The binder covered a surface of the 60S ribosome subunit biogenesis protein NIP7 pre-PUA domain-containing protein that ran across short helices and strands to the C-terminal tail of the chain shown. Hydrophobic patches lay among acidic side chains, while the tail was rich in lysine and arginine.

Target sequence: MKRIKSRDVYAMLEYYGIKKRINAIFFVTEGGKVFMIPEYIDIPAKIYSVGLCIGKIEKEGFRFTIEGAQIFYNLATKQILELNDEQLYDWVRGINTKVNVKDGYYILKYKDDIVGGGKVKNGVLWNFVKKNRRIKKL

The binder was a 69-residue minibinder that met this surface mainly through its second and third helices.

Starting sequence: QSELMKKVFAYAKQLVGENAKKIKTQDDLFEVAEELLEKVKEKYGKELTKIDMLRALMLLIEAGTKILM

Predicted structure:
Amino acid sequence: MKRIKSRDVYAMLEYYGIKKRINAIFFVTEGGKVFMIPEYIDIPAKIYSVGLCIGKIEKEGFRFTIEGAQIFYNLATKQILELNDEQLYDWVRGINTKVNVKDGYYILKYKDDIVGGGKVKNGVLWNFVKKNRRIKKL
Amino acid sequence: QSELMKKVFAYAKQLVGENAKKIKTQDDLFEVAEELLEKVKEKYGKELTKIDMLRALMLLIEAGTKILM
Repeated sequence: MKRIKSRDVYAMLEYYGIKKRINAIFFVTEGGKVFMIPEYIDIPAKIYSVGLCIGKIEKEGFRFTIEGAQIFYNLATKQILELNDEQLYDWVRGINTKVNVKDGYYILKYKDDIVGGGKVKNGVLWNFVKKNRRIKKL
Repeated sequence: QSELMKKVFAYAKQLVGENAKKIKTQDDLFEVAEELLEKVKEKYGKELTKIDMLRALMLLIEAGTKILM
């Protein structure tokens, strides 16, 4: 894991129309996961973690985690995909779902809730939710 | 938001606050949120739709994200 310059992170976030910054430093893993340590706060628990994973650098763009999407949504002006009930249901269960938007990366929204970040390819929202983060039963 | 969902959201925030020390890493977040959702279901579950329960879960996760920040 190595430090990544904030300008390089925000260059990727401009895709979502994010132009304002938050006070944070960033790290990237060899696998392309981006971690953020927001606002310096003297809390011992934050010393034991490399911060919060906000997303992943992929070949075709930057994909938010749910936490990253939640943090940055209020700064984003585009690439916001509103899910209907059926699409939300598929999404939280780890199932790819049909959507009617252009290919690209999106912050996923259901009403006032930010539910993740995803990739749309050929009319399908691809689910990257890890097995241990899928909602198995309601 | 319905009056029921206002109560559910307030309870969910309270549960996250009471269980904050269980949320030490990002990996804990979903597991703890699902655990706390069971308490929400115990108190309100007969009156909640599946979508309402998903919204409660999303709030639990968001409150937990705030703890990790």

All structures and outcomes here were computed from models of the interface, and none was measured. Each step made one or two replacements in the running best, initially the starting design.

## Step 1: Leu57→Trp

Leu57, in the binder's third helix, rested against Ile135 of the target's tail. With tryptophan there, predicted binding improved, and the variant became the running best. Trp57 touched target Arg134 as well as Ile135, and binder Glu34 gained hydrogen bonds to the backbone of target Lys136 and Lys137. The broad indole ring may have helped to position the tail.

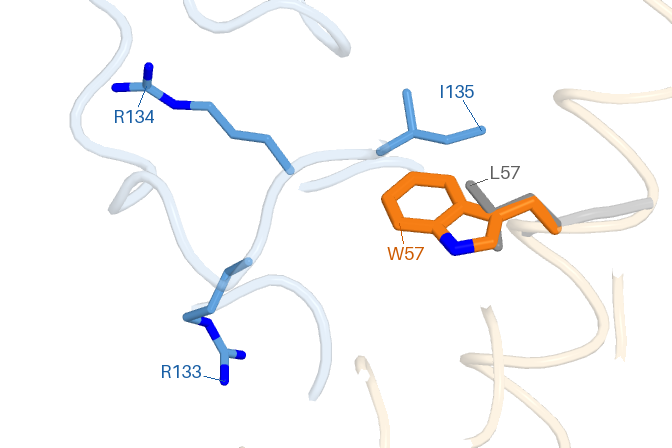
Leu57→Trp beside target Arg133, Arg134 and Ile135, with the old side chain gray, the new one orange and target residues blue. Here and below, any dashes link polar atoms that lie close in one sampled model; only those that persist from model to model count as bonds in the text.

## Step 2: Gln26→Tyr

Gln26, in the second helix, lay against target Leu52 and hydrogen-bonded to the Cys53 backbone and to Glu67. Tyrosine brought a large predicted loss. The binder could no longer be placed reliably, so its contacts were unknown. A rigid ring probably could not reproduce the bonds of the slender amide.

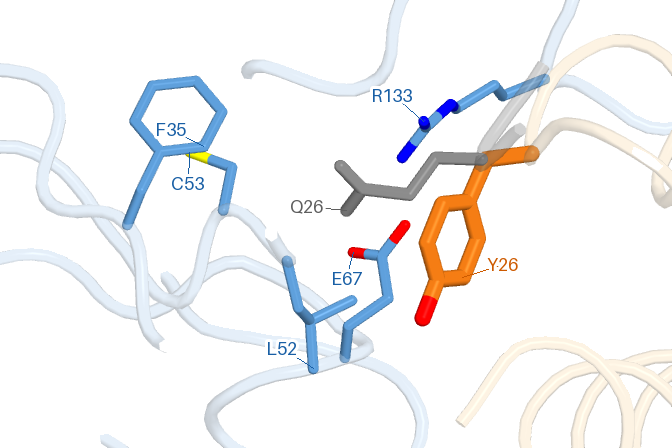
Gln26→Tyr with target Leu52, Cys53 and Glu67.

## Step 3: Phe9→Met

Phe9, in the first helix, had no consistent contact with the target. Methionine was predicted to be neutral and was not kept. It found no lasting partner either, suggesting that this position contributed little to the interface.

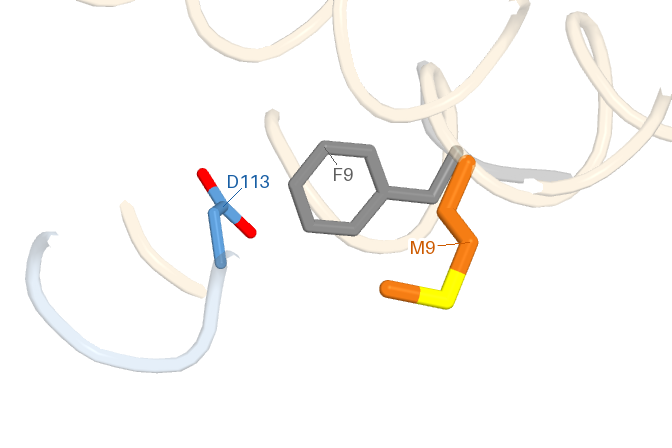
Phe9→Met shown with target Asp113.

## Step 4: Trp57→Tyr and Thr65→Tyr

Trp57 touched target Arg134 and Ile135. Thr65, farther along the third helix, sat against target Glu67 and Ile71 and hydrogen-bonded to Gln70. The double replacement badly underperformed the running best in silico. No dependable arrangement of the complex emerged. Tyrosine may have crowded the threonine site, although the smaller ring at 57 could also have mattered.

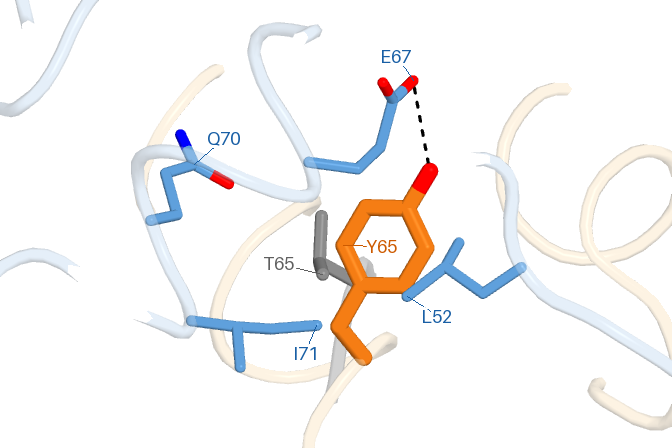
Thr65→Tyr with target Glu67, Gln70 and Ile71.

## Step 5: Leu54→Trp and Thr65→Asn

Leu54, in the third helix, nestled among target Leu88, Tyr89, Val92, Ile135 and Leu138, while Thr65 bonded to target Gln70. The modelled interaction became much weaker. The binder's placement was uncertain, leaving the cause open: tryptophan may have overfilled the hydrophobic pocket, or asparagine may have fitted poorly where threonine had offered both a methyl and a hydroxyl.

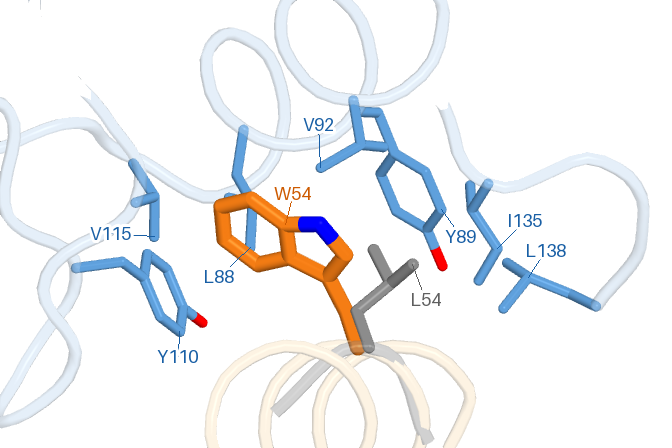
Leu54→Trp, overlaid on the earlier design's pose, among target Leu88, Tyr89, Val92 and Ile135.

## Step 6: Glu34→Asn and Met58→Leu

Glu34, in the second helix, bonded to the backbone of target Lys136 and Lys137; Met58, in the third, touched target Val115. Together the replacements gave a large predicted gain, and both were carried forward. Asn34 bonded to the backbone of target Arg134 and Lys136, and Leu58 touched target Asp113 as well as Val115. An amide can both donate and accept hydrogen bonds, which suits exposed backbone, and leucine has less flexibility to lose than methionine. Either could have accounted for the gain.

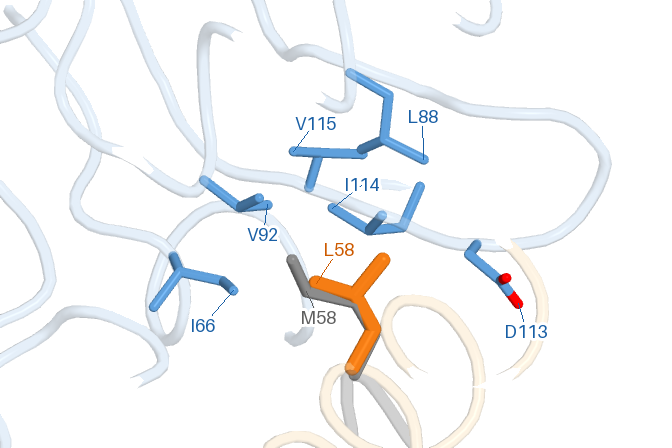
Met58→Leu with target Asp113, Ile114 and Val115.

## Step 7: Arg55→Trp

Arg55, in the third helix, lay along target Tyr110 and the similarly charged Lys111 and formed a salt bridge with Asp113. Tryptophan was predicted to be strongly deleterious. The model gave no trustworthy binding geometry. Exchanging a flexible, charged partner for target Asp113 for a bulky neutral ring was a plausible cause.

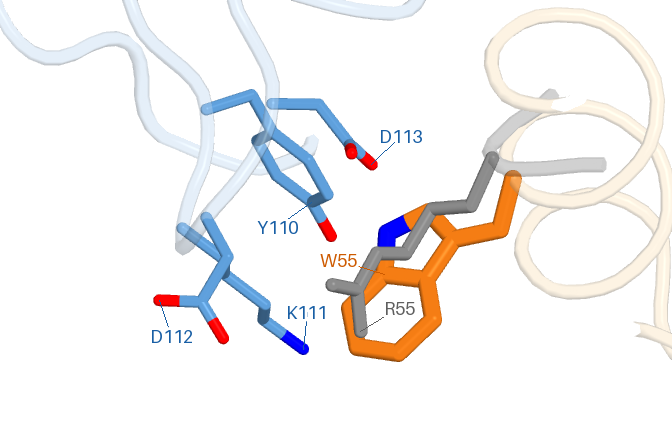
Arg55→Trp with target Tyr110, Lys111 and Asp113.

## Step 8: Phe30→Leu and Leu68→Phe

Phe30, in the second helix, contacted target Ile66 and Arg133, and Leu68, at the end of the third, met target Leu52. Predicted binding was reduced. Leu30 retained only Arg133, while Phe68 still met only Leu52. Losing the aromatic contact with target Ile66 may have outweighed additions elsewhere, including a salt bridge from binder Asp27 to target Arg133, but neither replacement was tested alone.

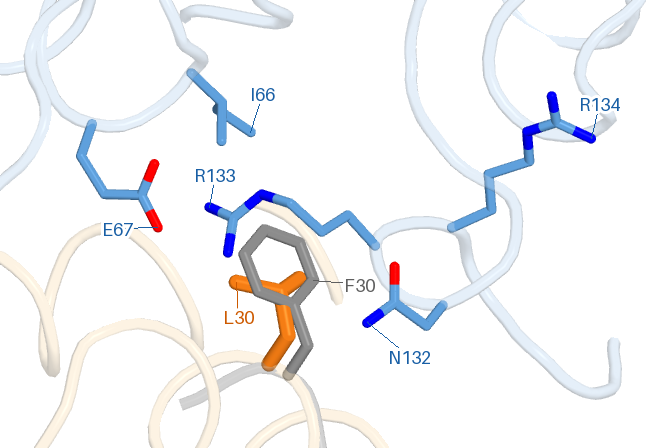
Phe30→Leu with target Ile66 and Arg133.

## Step 9: Arg55→Met and Ile61→Glu

Arg55 paired with target Asp113, and Ile61, also in the third helix, leaned on target Ile66. A large predicted loss followed, and the complex could not be modelled with confidence. Methionine could not supply the salt bridge, and glutamate would have put a charge against a hydrophobic side chain; both may have contributed.

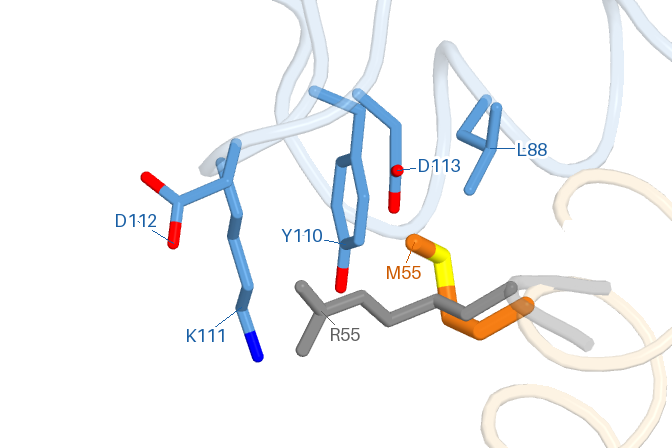
Arg55→Met with target Tyr110, Lys111 and Asp113.

## Step 10: Leu59→Arg

Leu59, in the third helix, made no persistent target contact. The arginine variant outperformed the running best in silico and took its place. Arg59 formed a salt bridge with target Asp113, and binder Lys50 picked up a contact with target Leu138. The long, positive side chain apparently reached an acidic patch that leucine could not use.

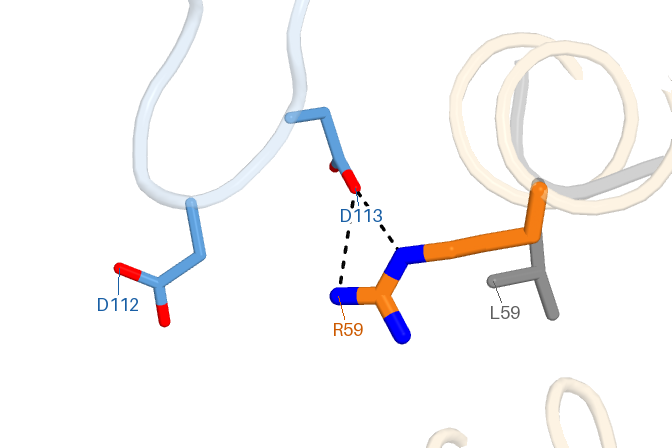
Leu59→Arg with target Asp112 and Asp113.

## Step 11: Leu58→Arg

Leu58 sat against target Asp113 and Val115. Arginine made the modelled interaction far weaker. It did form a salt bridge with target Asp113 and reach Ile114, but hydrogen bonds vanished between binder Lys41 and the target Lys137 backbone, and between binder Thr65 and target Gln70. Fitting a long, charged residue into this largely hydrophobic site probably disturbed the wider interface.

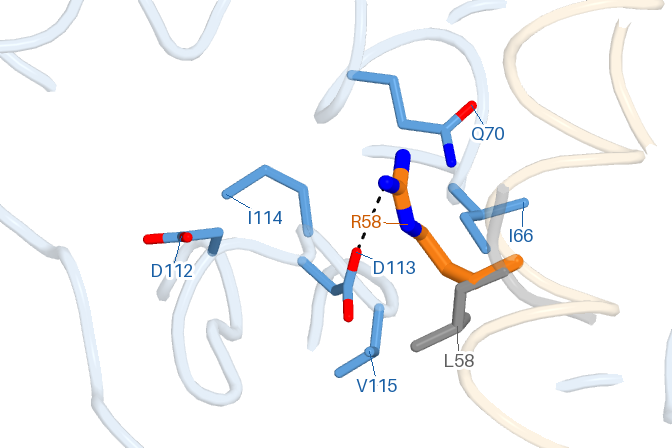
Leu58→Arg with target Asp113, Ile114 and Val115.

## Step 12: Gln26→Glu

Gln26 hydrogen-bonded to target Glu67 and the Cys53 backbone. The similarly shaped glutamate was predicted to be deleterious. It kept the backbone bond but lost the one to Glu67, leaving two negative charges close together. Taken with the tyrosine result, this suggested a need for a slim hydrogen-bond donor.

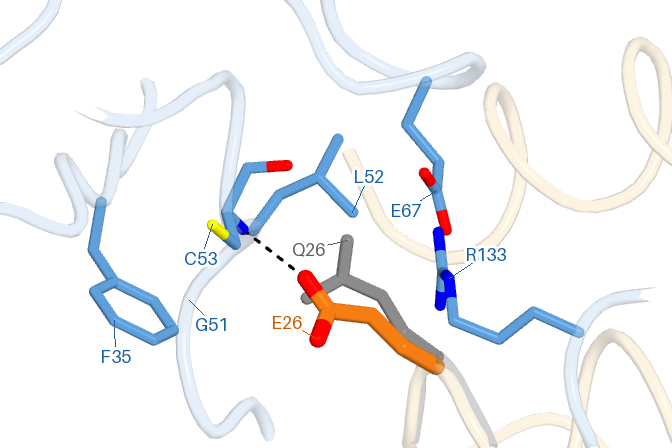
Gln26→Glu with target Leu52, Cys53 and Glu67.

## Step 13: Asn34→Phe

Asn34 bonded to the backbone of target Arg134 and Lys136 and touched Ile135. Predicted binding was essentially unchanged with phenylalanine, so asparagine stayed. The ring lay against target Arg133, Arg134 and Ile135, while binder Leu37, Lys41 and Trp57 gave up some contact with the tail. New packing may have roughly offset the lost interactions.

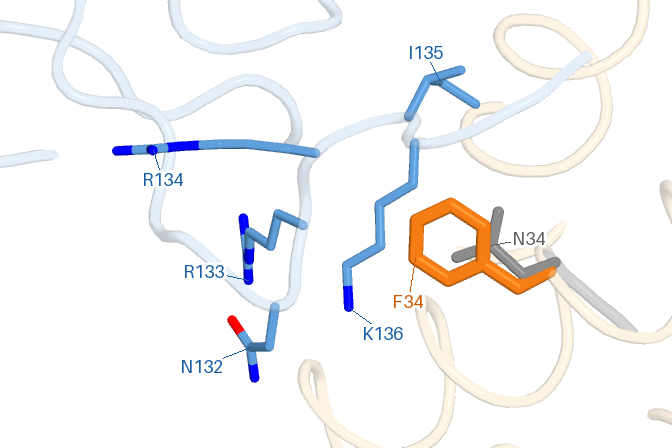
Asn34→Phe with target Arg133, Arg134, Ile135 and Lys136.

## Step 14: Met69→Ile

Met69, the binder's last residue, touched target Pro38 and Ile71, and its backbone bonded to target Tyr40. Isoleucine performed about equally in silico and was not adopted. It preserved those contacts and added target Met36, suggesting that either hydrophobic shape could serve at this edge.

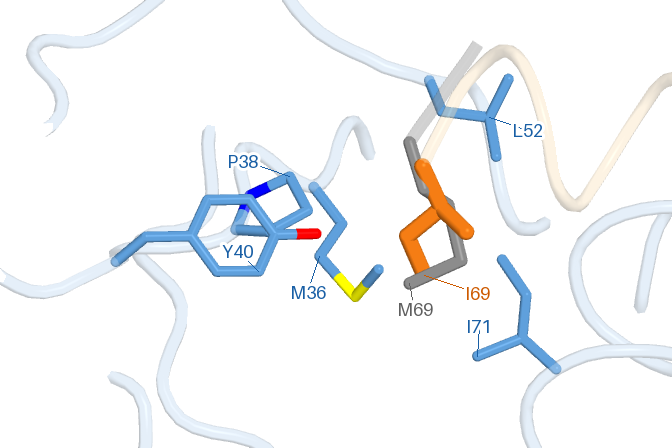
Met69→Ile with target Met36, Pro38, Tyr40 and Ile71.

## Step 15: Trp57→Ser and Thr65→His

Trp57 covered target Arg134 and Ile135, and Thr65 met target Glu67, Gln70 and Ile71. Predicted binding fell sharply. His65 kept the bond to target Gln70 and added Leu52, but Ser57 reached only Ile135, and binder Leu37, Lys41 and Lys50 lost contacts with the tail. A looser hold on the tail was one likely cause, though histidine's bulk could not be excluded.

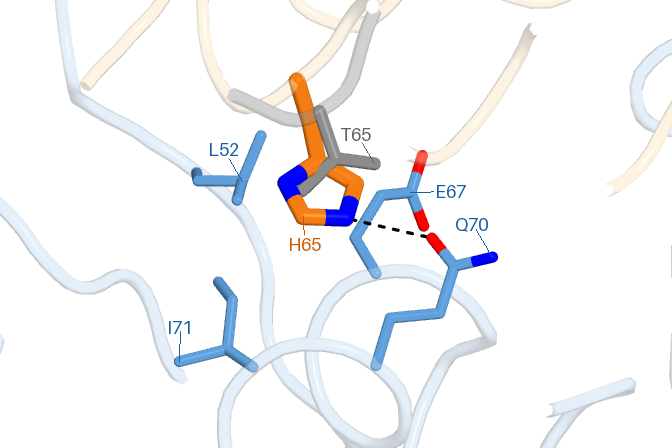
Thr65→His with target Leu52, Glu67, Gln70 and Ile71.

## Step 16: Leu54→Phe and Arg55→Gln

Leu54 filled the pocket around target Leu88 and Val92, next to the salt bridge from Arg55 to target Asp113. This pair underperformed in silico. Phe54 gained target Val115 but lost Tyr89 and Leu138, and Gln55 offered Asp113 only a hydrogen bond. Altered pocket packing, the missing charge or both may have been responsible.

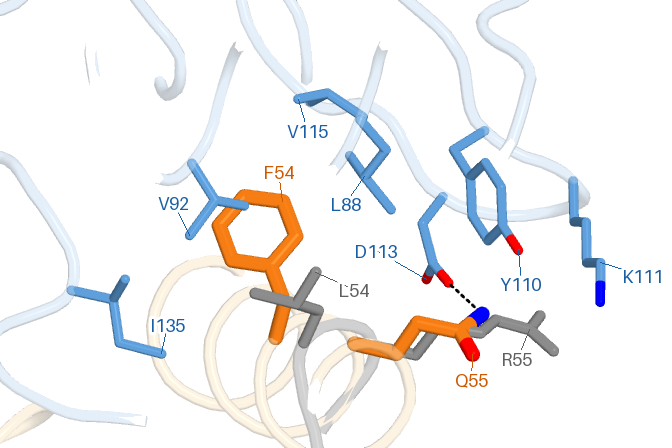
Leu54→Phe and Arg55→Gln with target Leu88, Val92, Tyr110, Asp113 and Val115.

## Step 17: Gln1→Glu and Leu54→Ile

Gln1, at the binder's N-terminus, had no regular target partner, whereas Leu54 occupied the hydrophobic pocket. The modelled interaction got stronger, and this variant became the running best. Ile54 kept the pocket contacts except target Ile135; binder Lys50 gained a hydrogen bond to target Tyr89, and binder Ile51 reached target Leu88. Glu1 lay near the like-charged target Asp112, which offered no obvious benefit. Isoleucine may have seated the helix better, but its effect was not isolated.

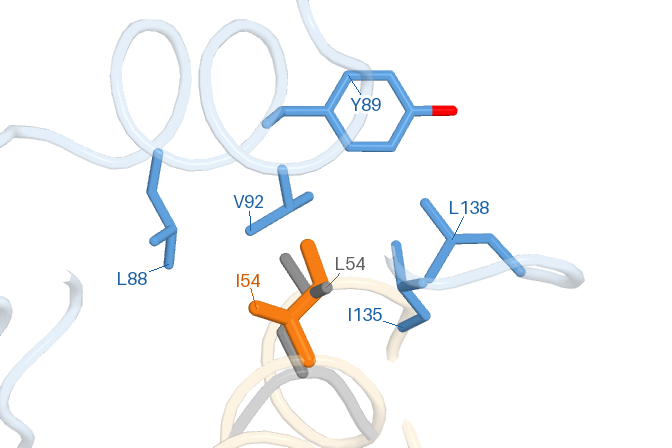
Leu54→Ile with target Leu88, Tyr89, Val92 and Leu138.

## Step 18: Arg55→Asn and Met69→Lys

Arg55 still bridged to target Asp113, and Met69 now rested on target Met36, Pro38 and Ile71. The result was a predicted loss. Asn55 touched only target Tyr110, and Lys69 only target Ile71. The lost salt bridge and reduced hydrophobic packing were both plausible causes.

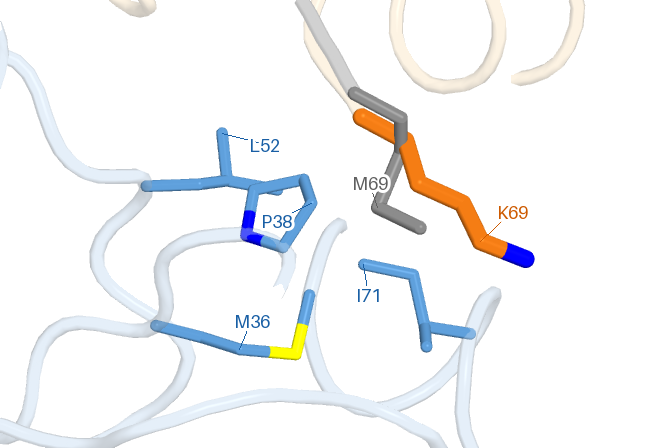
Met69→Lys with target Met36, Pro38 and Ile71.

## What the predictions favored

The best design overall came from step 17 and far outperformed the start in silico, with a confidently modelled interface. It carried Gln1→Glu, Glu34→Asn, Leu54→Ile, Leu57→Trp, Met58→Leu and Leu59→Arg.

Final sequence: ESELMKKVFAYAKQLVGENAKKIKTQDDLFEVANELLEKVKEKYGKELTKIDMIRAWLRLIEAGTKILM

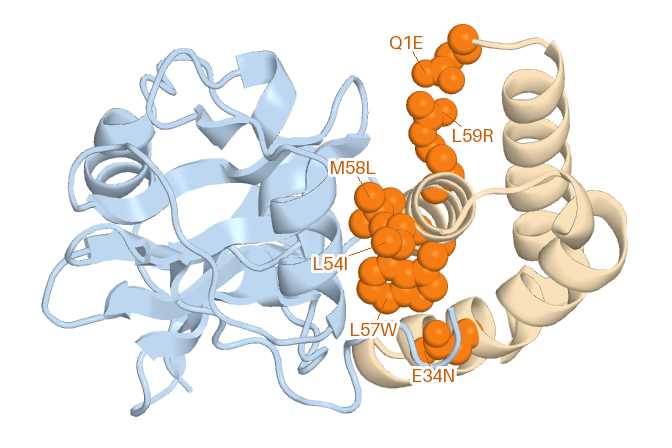
The whole final complex, with the target pale blue, the binder pale orange and side chains that differ from the start as orange spheres.

On the binder's third helix, the predictions favored medium-sized aliphatic residues at 54 and 58, tryptophan at 57 against the target's tail, and arginines at 55 and 59 facing target Asp113. On the second helix, they favored glutamine at 26 for target Cys53 and Glu67. Binder Phe30, Ile61 and Thr65 also seemed worth preserving, although they were changed only in paired replacements. Position 34 accepted asparagine or phenylalanine, and 69 methionine or isoleucine.

The predictions argued against tyrosine or a negative charge at 26, arginine at 58 and removal of the charge at 55. Less certainly, because other replacements accompanied them, they also disfavored aromatic rings at 54 or 65 and charged residues at 61 or 69.